# Shaping a nanobody interface against a DUF6894 protein

A tryptophan near the end of a helix marked the binding site on the target, a DUF6894 domain-containing protein from Alphaproteobacteria. The site also took in the following loop and a strand near the C-terminus.

Target sequence: MNRFYFHIVDGQFVRDEEGQEFPGLEEAKAEAIAAARSIMREAIWAGRLPLNEGIQITDGNGTVLMTVPFRDAITIEE

Starting nanobody: QWQLVESGGGLVQAGGSLRLSCTASGFSVSENFVGWYRQTAGNEREWVAWISGAGDIDYADSVKGRFTISRDNAKNTVYLQMNSLKPEDTAVYYCAALVFNEDTFILRRYWGQGTPVTVSS

Structure prediction before any mutation:
Amino acid sequence: MNRFYFHIVDGQFVRDEEGQEFPGLEEAKAEAIAAARSIMREAIWAGRLPLNEGIQITDGNGTVLMTVPFRDAITIEE
Amino acid sequence: QWQLVESGGGLVQAGGSLRLSCTASGFSVSENFVGWYRQTAGNEREWVAWISGAGDIDYADSVKGRFTISRDNAKNTVYLQMNSLKPEDTAVYYCAALVFNEDTFILRRYWGQGTPVTVSS
């Protein structure tokens, strides 16, 4: 189990100071996708589409492990 | 199944008023983003106004103070009240909705067929 931190980036910055433990990065990524989808649902309902924002996953030292853009969490059909 | 139908367009003299209607079928206007756009020949569609599922409203600068968007949930209809019309408001007006499927996470835009508005000088 390792502790991962989930920050909102590339728009408004929201630091995650608590973190959450997962077995590995794949499980942390799944959590970030679920969080991004929840954020996008609320934003869309309010009439916003923050496609350039995302969730940045770091370790306890602040090393960036990956970023999940909000646009990658949903599908936009034309 | 999902459809938007605009109505209320026509010919009006400058300074006059029109009310456009957008009636939805297959989804609720109270739960989705609905907006008005307009298009002149040879140009891209221009955003005019929108109302969100939460009831938040915004307008393009060119129409602020003259146009009002509103919603009648019982009729599943969104209105655009256009006052103090100018010749530059001449366009085809389109209703559009952004519909988000929470089970598939697919966001899709639906367009109406448009209603023409002509403002004579």

All structures and effects on binding described here came from computation, not experiment. Residues are numbered sequentially along each chain, without an antibody numbering scheme.

In the starting model, the binder's CDR1 and CDR2 loops met target Trp45, Ala46 and Gly47, while CDR3 lay against the helix and paired with the strand. Each variant was compared with its parent, the best design up to that point.

## 1. Leu107 to Phe

Changing binder Leu107 to Phe in CDR3 was expected to reduce affinity sharply. Leucine had rested against target Ile44, Leu49 and Ile76 while its backbone hydrogen-bonded to Thr75 and Glu77. The variant could not be placed reliably on the target, perhaps because the ring did not fit between helix and strand.

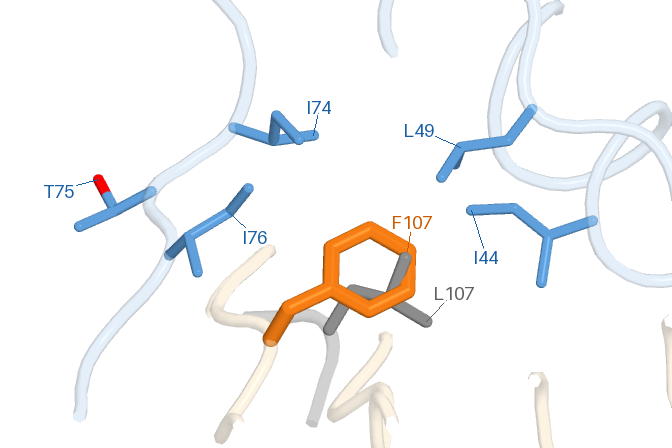
Binder Leu107 (gray) to Phe (orange), with target Ile44, Leu49 and Ile76 among the residues in blue. Throughout, dashed lines are the polar contacts of just the one model drawn; the text goes by what most predictions agree on, which may be fewer bonds.

## 2. Ala54 to Leu and Arg108 to Lys

Together, binder Ala54 to Leu in CDR2 and Arg108 to Lys in CDR3 were expected to reduce affinity. Leu54 still touched target Trp45 but lacked alanine's backbone hydrogen bond to it. Lys108, like arginine, lay against target Glu77.

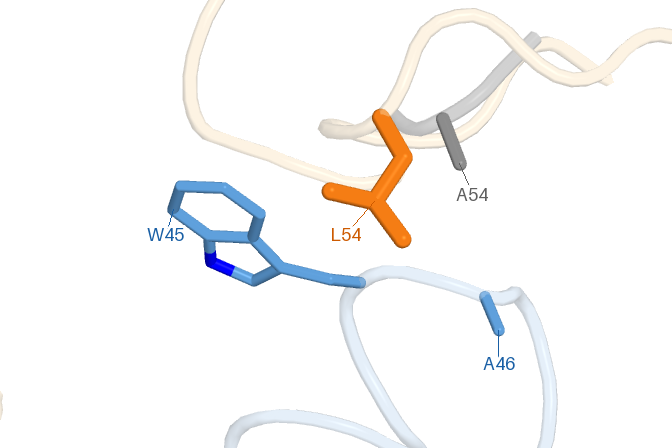
Binder Ala54 to Leu, beside target Trp45 and Ala46.

## 3. Arg108 to Lys

Alone, binder Arg108 to Lys was expected to leave affinity about the same, and it was not retained. Both the positive charge and the contact with target Glu77 survived. This pointed to Leu54 as the likely liability in the preceding pair.

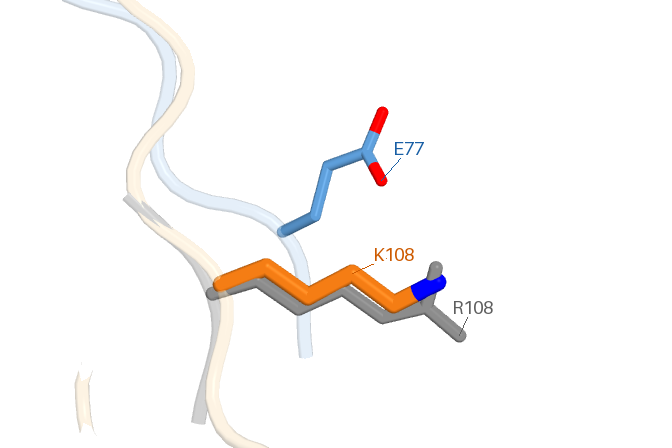
Binder Arg108 to Lys, beside target Glu77.

## 4. Glu31 to Arg and Phe100 to Asn

Combining binder Glu31 to Arg in CDR1 with Phe100 to Asn in CDR3 was expected to reduce affinity greatly. Glu31 had only grazed target Trp45, whereas Phe100 had covered target Arg41, Ile44 and Ile74. No dependable model of the complex emerged. Loss of the ring was a plausible cause, although the mutations were not separated.

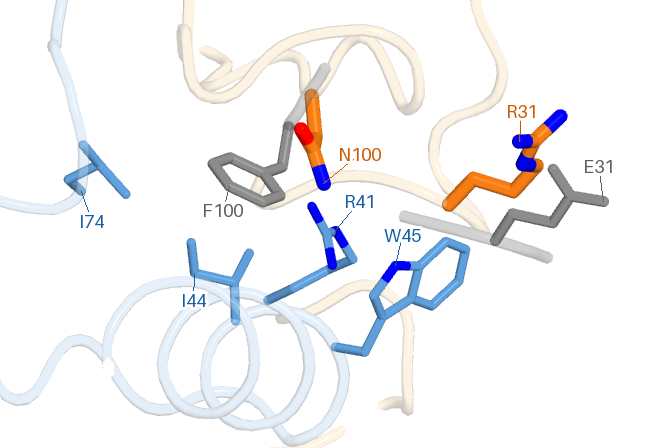
Binder Phe100 to Asn and Glu31 to Arg, with target Arg41, Ile44, Trp45 and Ile74.

## 5. Asp56 to Asn

The binder mutation Asp56 to Asn in CDR2 was expected to enhance affinity and was carried forward. Aspartate had scarcely reached target Ala46, but asparagine hydrogen-bonded to its backbone. An amide can donate a hydrogen bond to a carbonyl, as a carboxylate cannot, which may explain the gain.

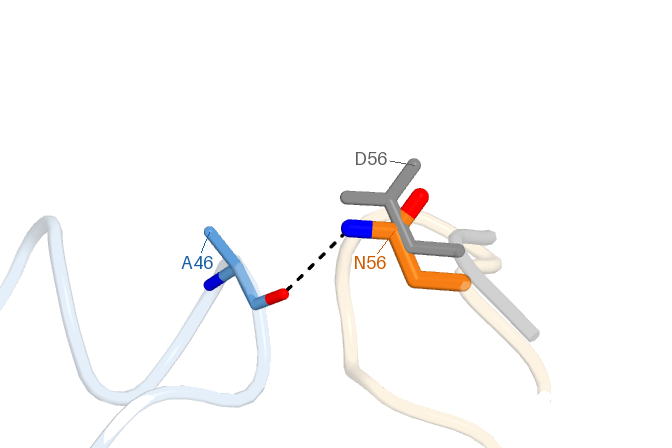
Binder Asp56 to Asn, beside target Ala46.

## 6. Phe33 to Ser

In CDR1, binder Phe33 to Ser was expected to enhance affinity, and this variant became the parent. The ring had leaned on target Gly47, while serine only brushed Ile44 and Gly47. The reduced contact did not explain the gain, though a smaller residue may have eased crowding.

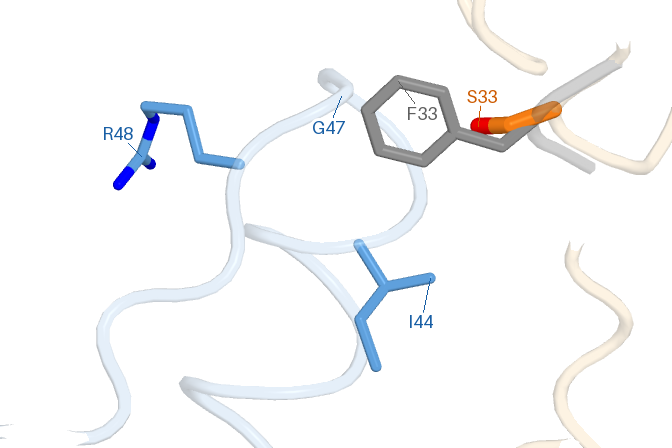
Binder Phe33 to Ser, near target Ile44, Gly47 and Arg48.

## 7. Ile106 to Thr

Little change in affinity was expected from binder Ile106 to Thr in CDR3, so the parent stood. Both β-branched residues contacted target Thr75 and Glu77. Shifts elsewhere may have cancelled out: binder Arg109 gained a backbone hydrogen bond to target Glu77 and a salt bridge to Glu78, while binder Phe100 lost contact with target Arg41 and Ile74.

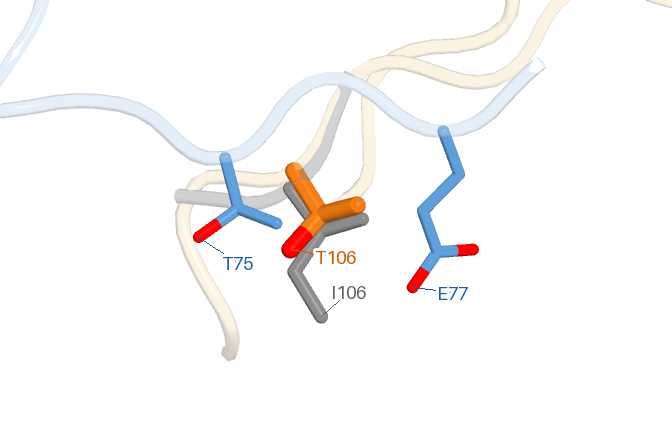
Binder Ile106 to Thr, alongside target Thr75 and Glu77.

## 8. Ser52 to Val and Arg109 to Ile

Binder Ser52 to Val in CDR2, paired with Arg109 to Ile in CDR3, was expected to enhance affinity, and both were kept. Ser52 had touched target Ala46 and hydrogen-bonded to the Trp45 backbone; valine instead packed against Trp45. Arg109 had hardly met target Glu77, whereas isoleucine paired with its backbone and contacted Ile76 and Glu78, as suits a strand-forming residue.

Binder Gly53 and Ala54 also gave up their hydrogen bonds to target Trp45, while binder Ser33 and Tyr37 bonded to the target backbone at Trp45 and Gly47, respectively. This comparison alone could not divide the credit.

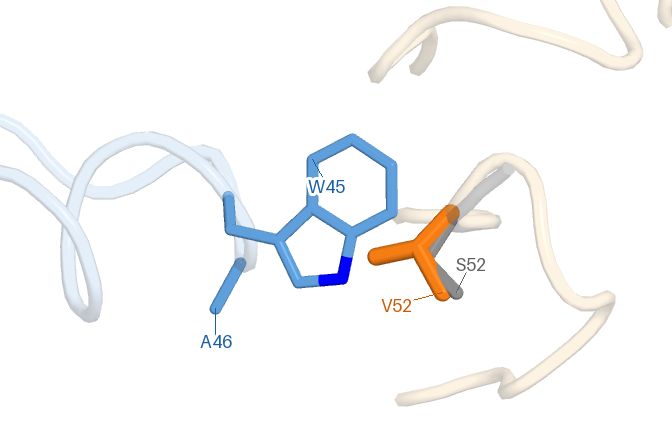
Binder Ser52 to Val near target Trp45 and Ala46, with the old binder superimposed on the new pose.

## 9. Leu98 to Trp

Mutating binder Leu98 to Trp in CDR3 was expected to reduce affinity. Tryptophan kept leucine's contacts with target Ile44, Gly47 and Leu49 and added Arg48. However, binder framework residues Tyr37 and Trp47 lost their hydrogen bonds to target Gly47 and Ala46, respectively, suggesting that the extra bulk disturbed the neighboring fit.

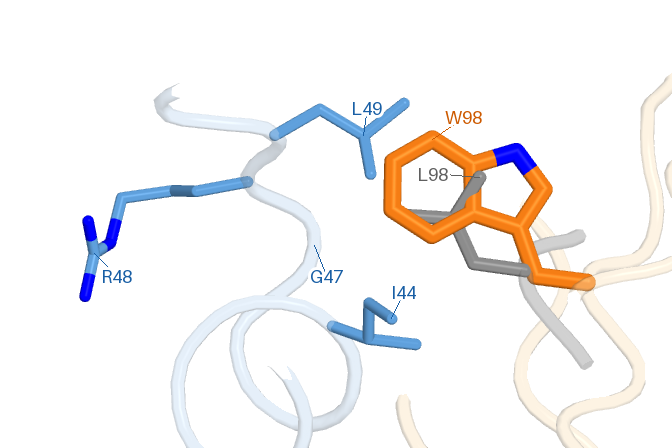
Binder Leu98 to Trp, with target Ile44, Gly47, Arg48 and Leu49.

## 10. Val52 to Ser

Returning binder Val52 to Ser was expected to reduce affinity. Serine made no lasting target contact, and neither it nor binder Ser33 now held target Trp45. With Ile109 still present in the binder, this suggested that nonpolar packing at position 52 contributed in its own right.

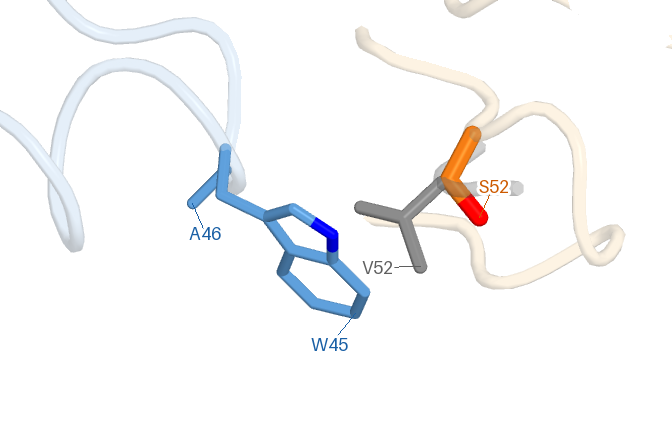
Binder Val52 to Ser, near target Trp45 and Ala46.

## 11. Phe105 to Gly

Reduced affinity was expected from binder Phe105 to Gly in CDR3. The backbone hydrogen bond to target Thr75 persisted, but packing against target Arg37 and Ile74 disappeared with the ring. Backbone pairing apparently could not make up for the missing side chain, and glycine's flexibility may have added a cost.

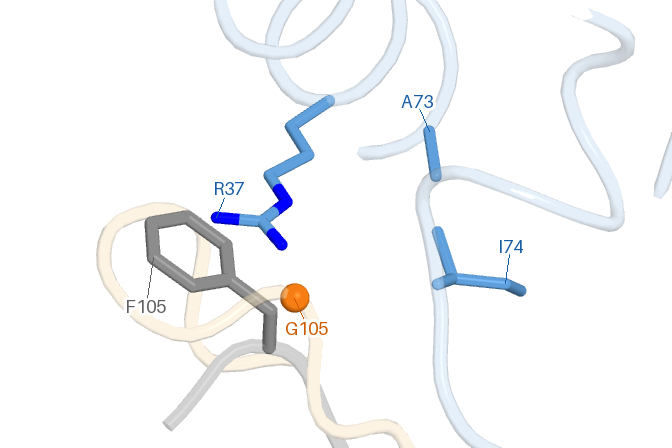
Binder Phe105 to Gly, with target Arg37, Ala73 and Ile74.

## 12. Leu107 to Ile

Binder Leu107 to Ile was expected to reduce affinity steeply. Both isomers touched target Ile44 and Ile74 and paired with Thr75 and Glu77, so local contacts did not explain the result. Farther away, binder Ser33 lost its hold on target Trp45, and binder Trp47 its bond to target Ala46. Branching nearer the backbone may have shifted how the nanobody sat.

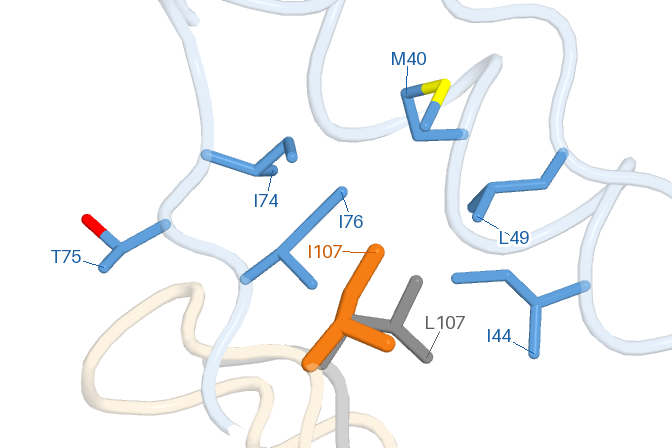
Binder Leu107 to Ile, among target Met40, Ile44, Leu49, Ile74 and Ile76.

## 13. Asn32 to Tyr and Ile109 to Lys

With binder Asn32 to Tyr in CDR1 and Ile109 to Lys, a large reduction in affinity was expected. Asn32 had just reached target Trp45, and tyrosine found no stable partner. Lys109 kept the backbone bond to target Glu77 but lost isoleucine's packing against Ile76 and Glu78. That loss seemed the likelier cause, though neither mutation was tested alone.

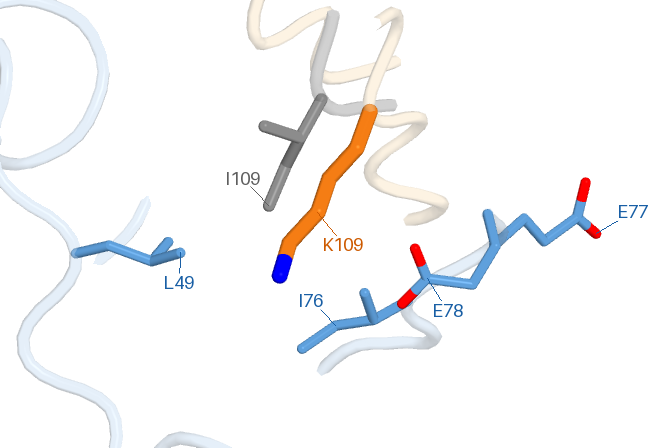
Binder Ile109 to Lys, with target Leu49, Ile76, Glu77 and Glu78.

## 14. Ser33 to Pro and Glu102 to Val

Binder Ser33 to Pro, together with Glu102 to Val in CDR3, was expected to reduce affinity severely. Proline still touched target Trp45 but, having no donor group, lacked serine's hydrogen bonds to the Ile44 and Trp45 backbone. Val102 stayed against target Arg41 without glutamate's salt bridge. Either polar loss could have mattered.

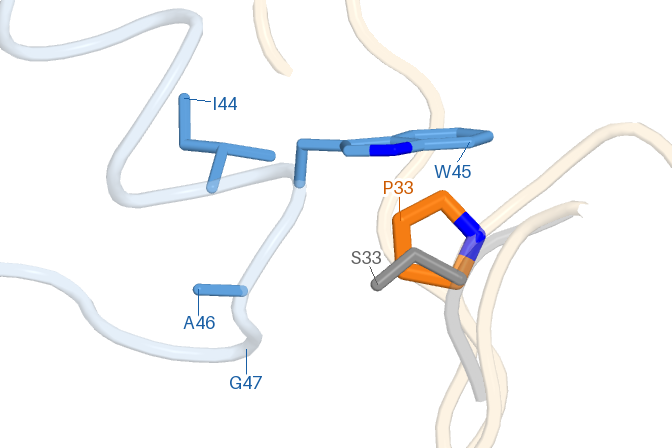
Binder Ser33 to Pro, facing target Ile44 through Gly47.

## 15. Val52 to Leu

Affinity was expected to hold roughly steady with binder Val52 to Leu, and the parent kept valine. Leucine rested on target Ala46 instead of Trp45. Set beside the serine variant, this suggested that nonpolar character mattered more here than exact shape.

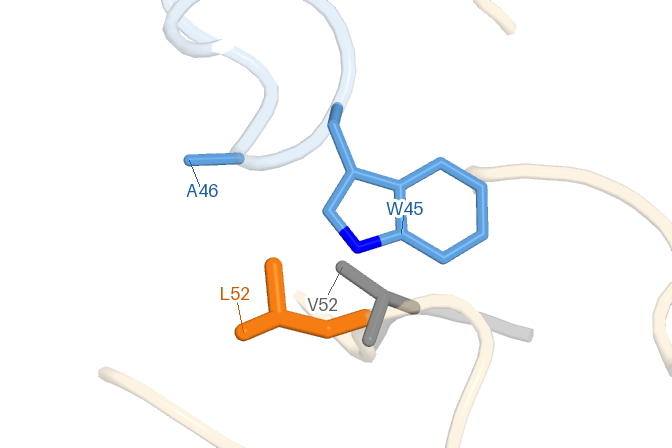
Binder Val52 to Leu, beside target Trp45 and Ala46.

## 16. Ser33 to Asn and Asp58 to Glu

Pairing binder Ser33 to Asn with Asp58 to Glu in CDR2 was expected to reduce affinity. Asn33 lost the hydrogen bonds to the target backbone and only skimmed Trp45. Glu58 lost aspartate's salt bridge to target Arg48 and lightly touched Ala46. Both replacements were polar but perhaps too long, and their separate effects remained unknown.

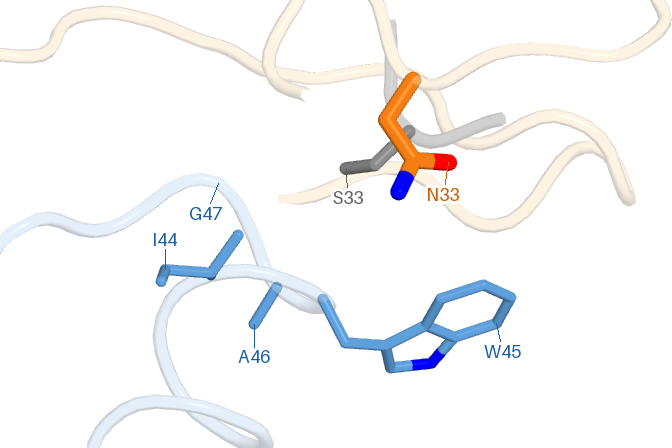
Binder Ser33 to Asn, facing target Ile44 through Gly47.

## 17. Ser33 to Ile and Phe100 to Leu

The binder mutations Ser33 to Ile and Phe100 to Leu were jointly expected to reduce affinity greatly. Ile33 contacted target Ile44 and Trp45 without serine's hydrogen bonds. Leu100 still met target Arg41 and Ile44 but no longer reached Ile74. Framework hydrogen bonds to the target loop were also lost, so the damage may have had several sources.

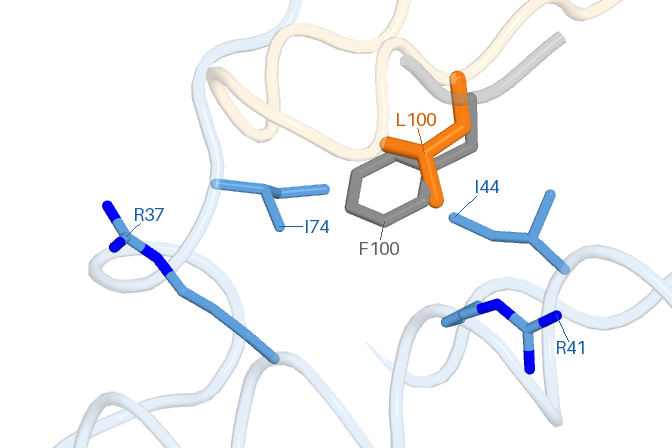
Binder Phe100 to Leu, with target Arg37, Arg41, Ile44 and Ile74.

## 18. Phe100 to Tyr and Phe105 to Gly

Binder Phe100 to Tyr with Phe105 to Gly was expected to reduce affinity sharply. Tyr100 preserved the ring's contacts, added target Met40 and hydrogen-bonded to the Arg37 backbone. Gly105 again gave up packing against target Arg37 and Ile74. The pair fared worse than the glycine mutation alone, so tyrosine's added contacts apparently offered no rescue.

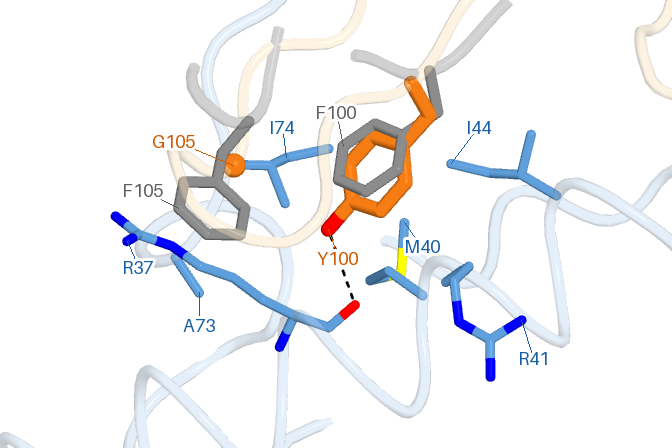
Binder Phe100 to Tyr and Phe105 to Gly, with target Arg37, Met40, Arg41, Ile44 and Ile74.

## The final design and the target's preferences

Variant 8 was the best overall, carrying Phe33 to Ser, Ser52 to Val, Asp56 to Asn and Arg109 to Ile. Together these were expected to enhance affinity greatly over the start, and the interface was modelled with confidence.

Final nanobody: QWQLVESGGGLVQAGGSLRLSCTASGFSVSENSVGWYRQTAGNEREWVAWIVGAGNIDYADSVKGRFTISRDNAKNTVYLQMNSLKPEDTAVYYCAALVFNEDTFILRIYWGQGTPVTVSS

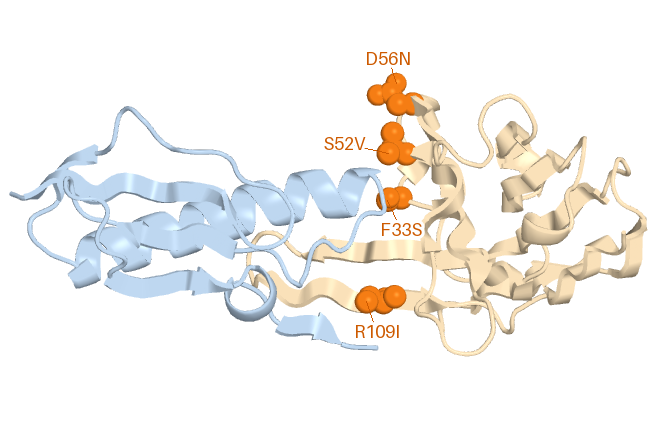
The final complex, with the target pale blue, the binder pale orange and side chains that differ from the start as orange spheres.

The predictions favored a CDR3 that paired its backbone with target Thr75 and Glu77 and covered the nonpolar surface around target Ile44, Ile74 and Ile76. On the binder, this meant leucine at 98 and especially 107, phenylalanine at 105 and, judging from paired mutations, phenylalanine at 100 and isoleucine at 109.

Around target Trp45 and the following loop, they favored a small hydrogen-bonding serine at binder position 33, valine or leucine at 52, and asparagine over aspartate at 56, although its hydrogen bond was not evident in the final model. Binder Tyr37 and Trp47 held the loop backbone, while binder Asp58 and Glu102 formed salt bridges with target Arg48 and Arg41, respectively.

The predictions disfavored extra bulk at binder position 98 and probably 33 and 54, a ring or β-branch at 107, and glycine at 105. Added contacts were no guarantee of higher predicted affinity, particularly when existing hydrogen bonds to the target backbone were lost in exchange.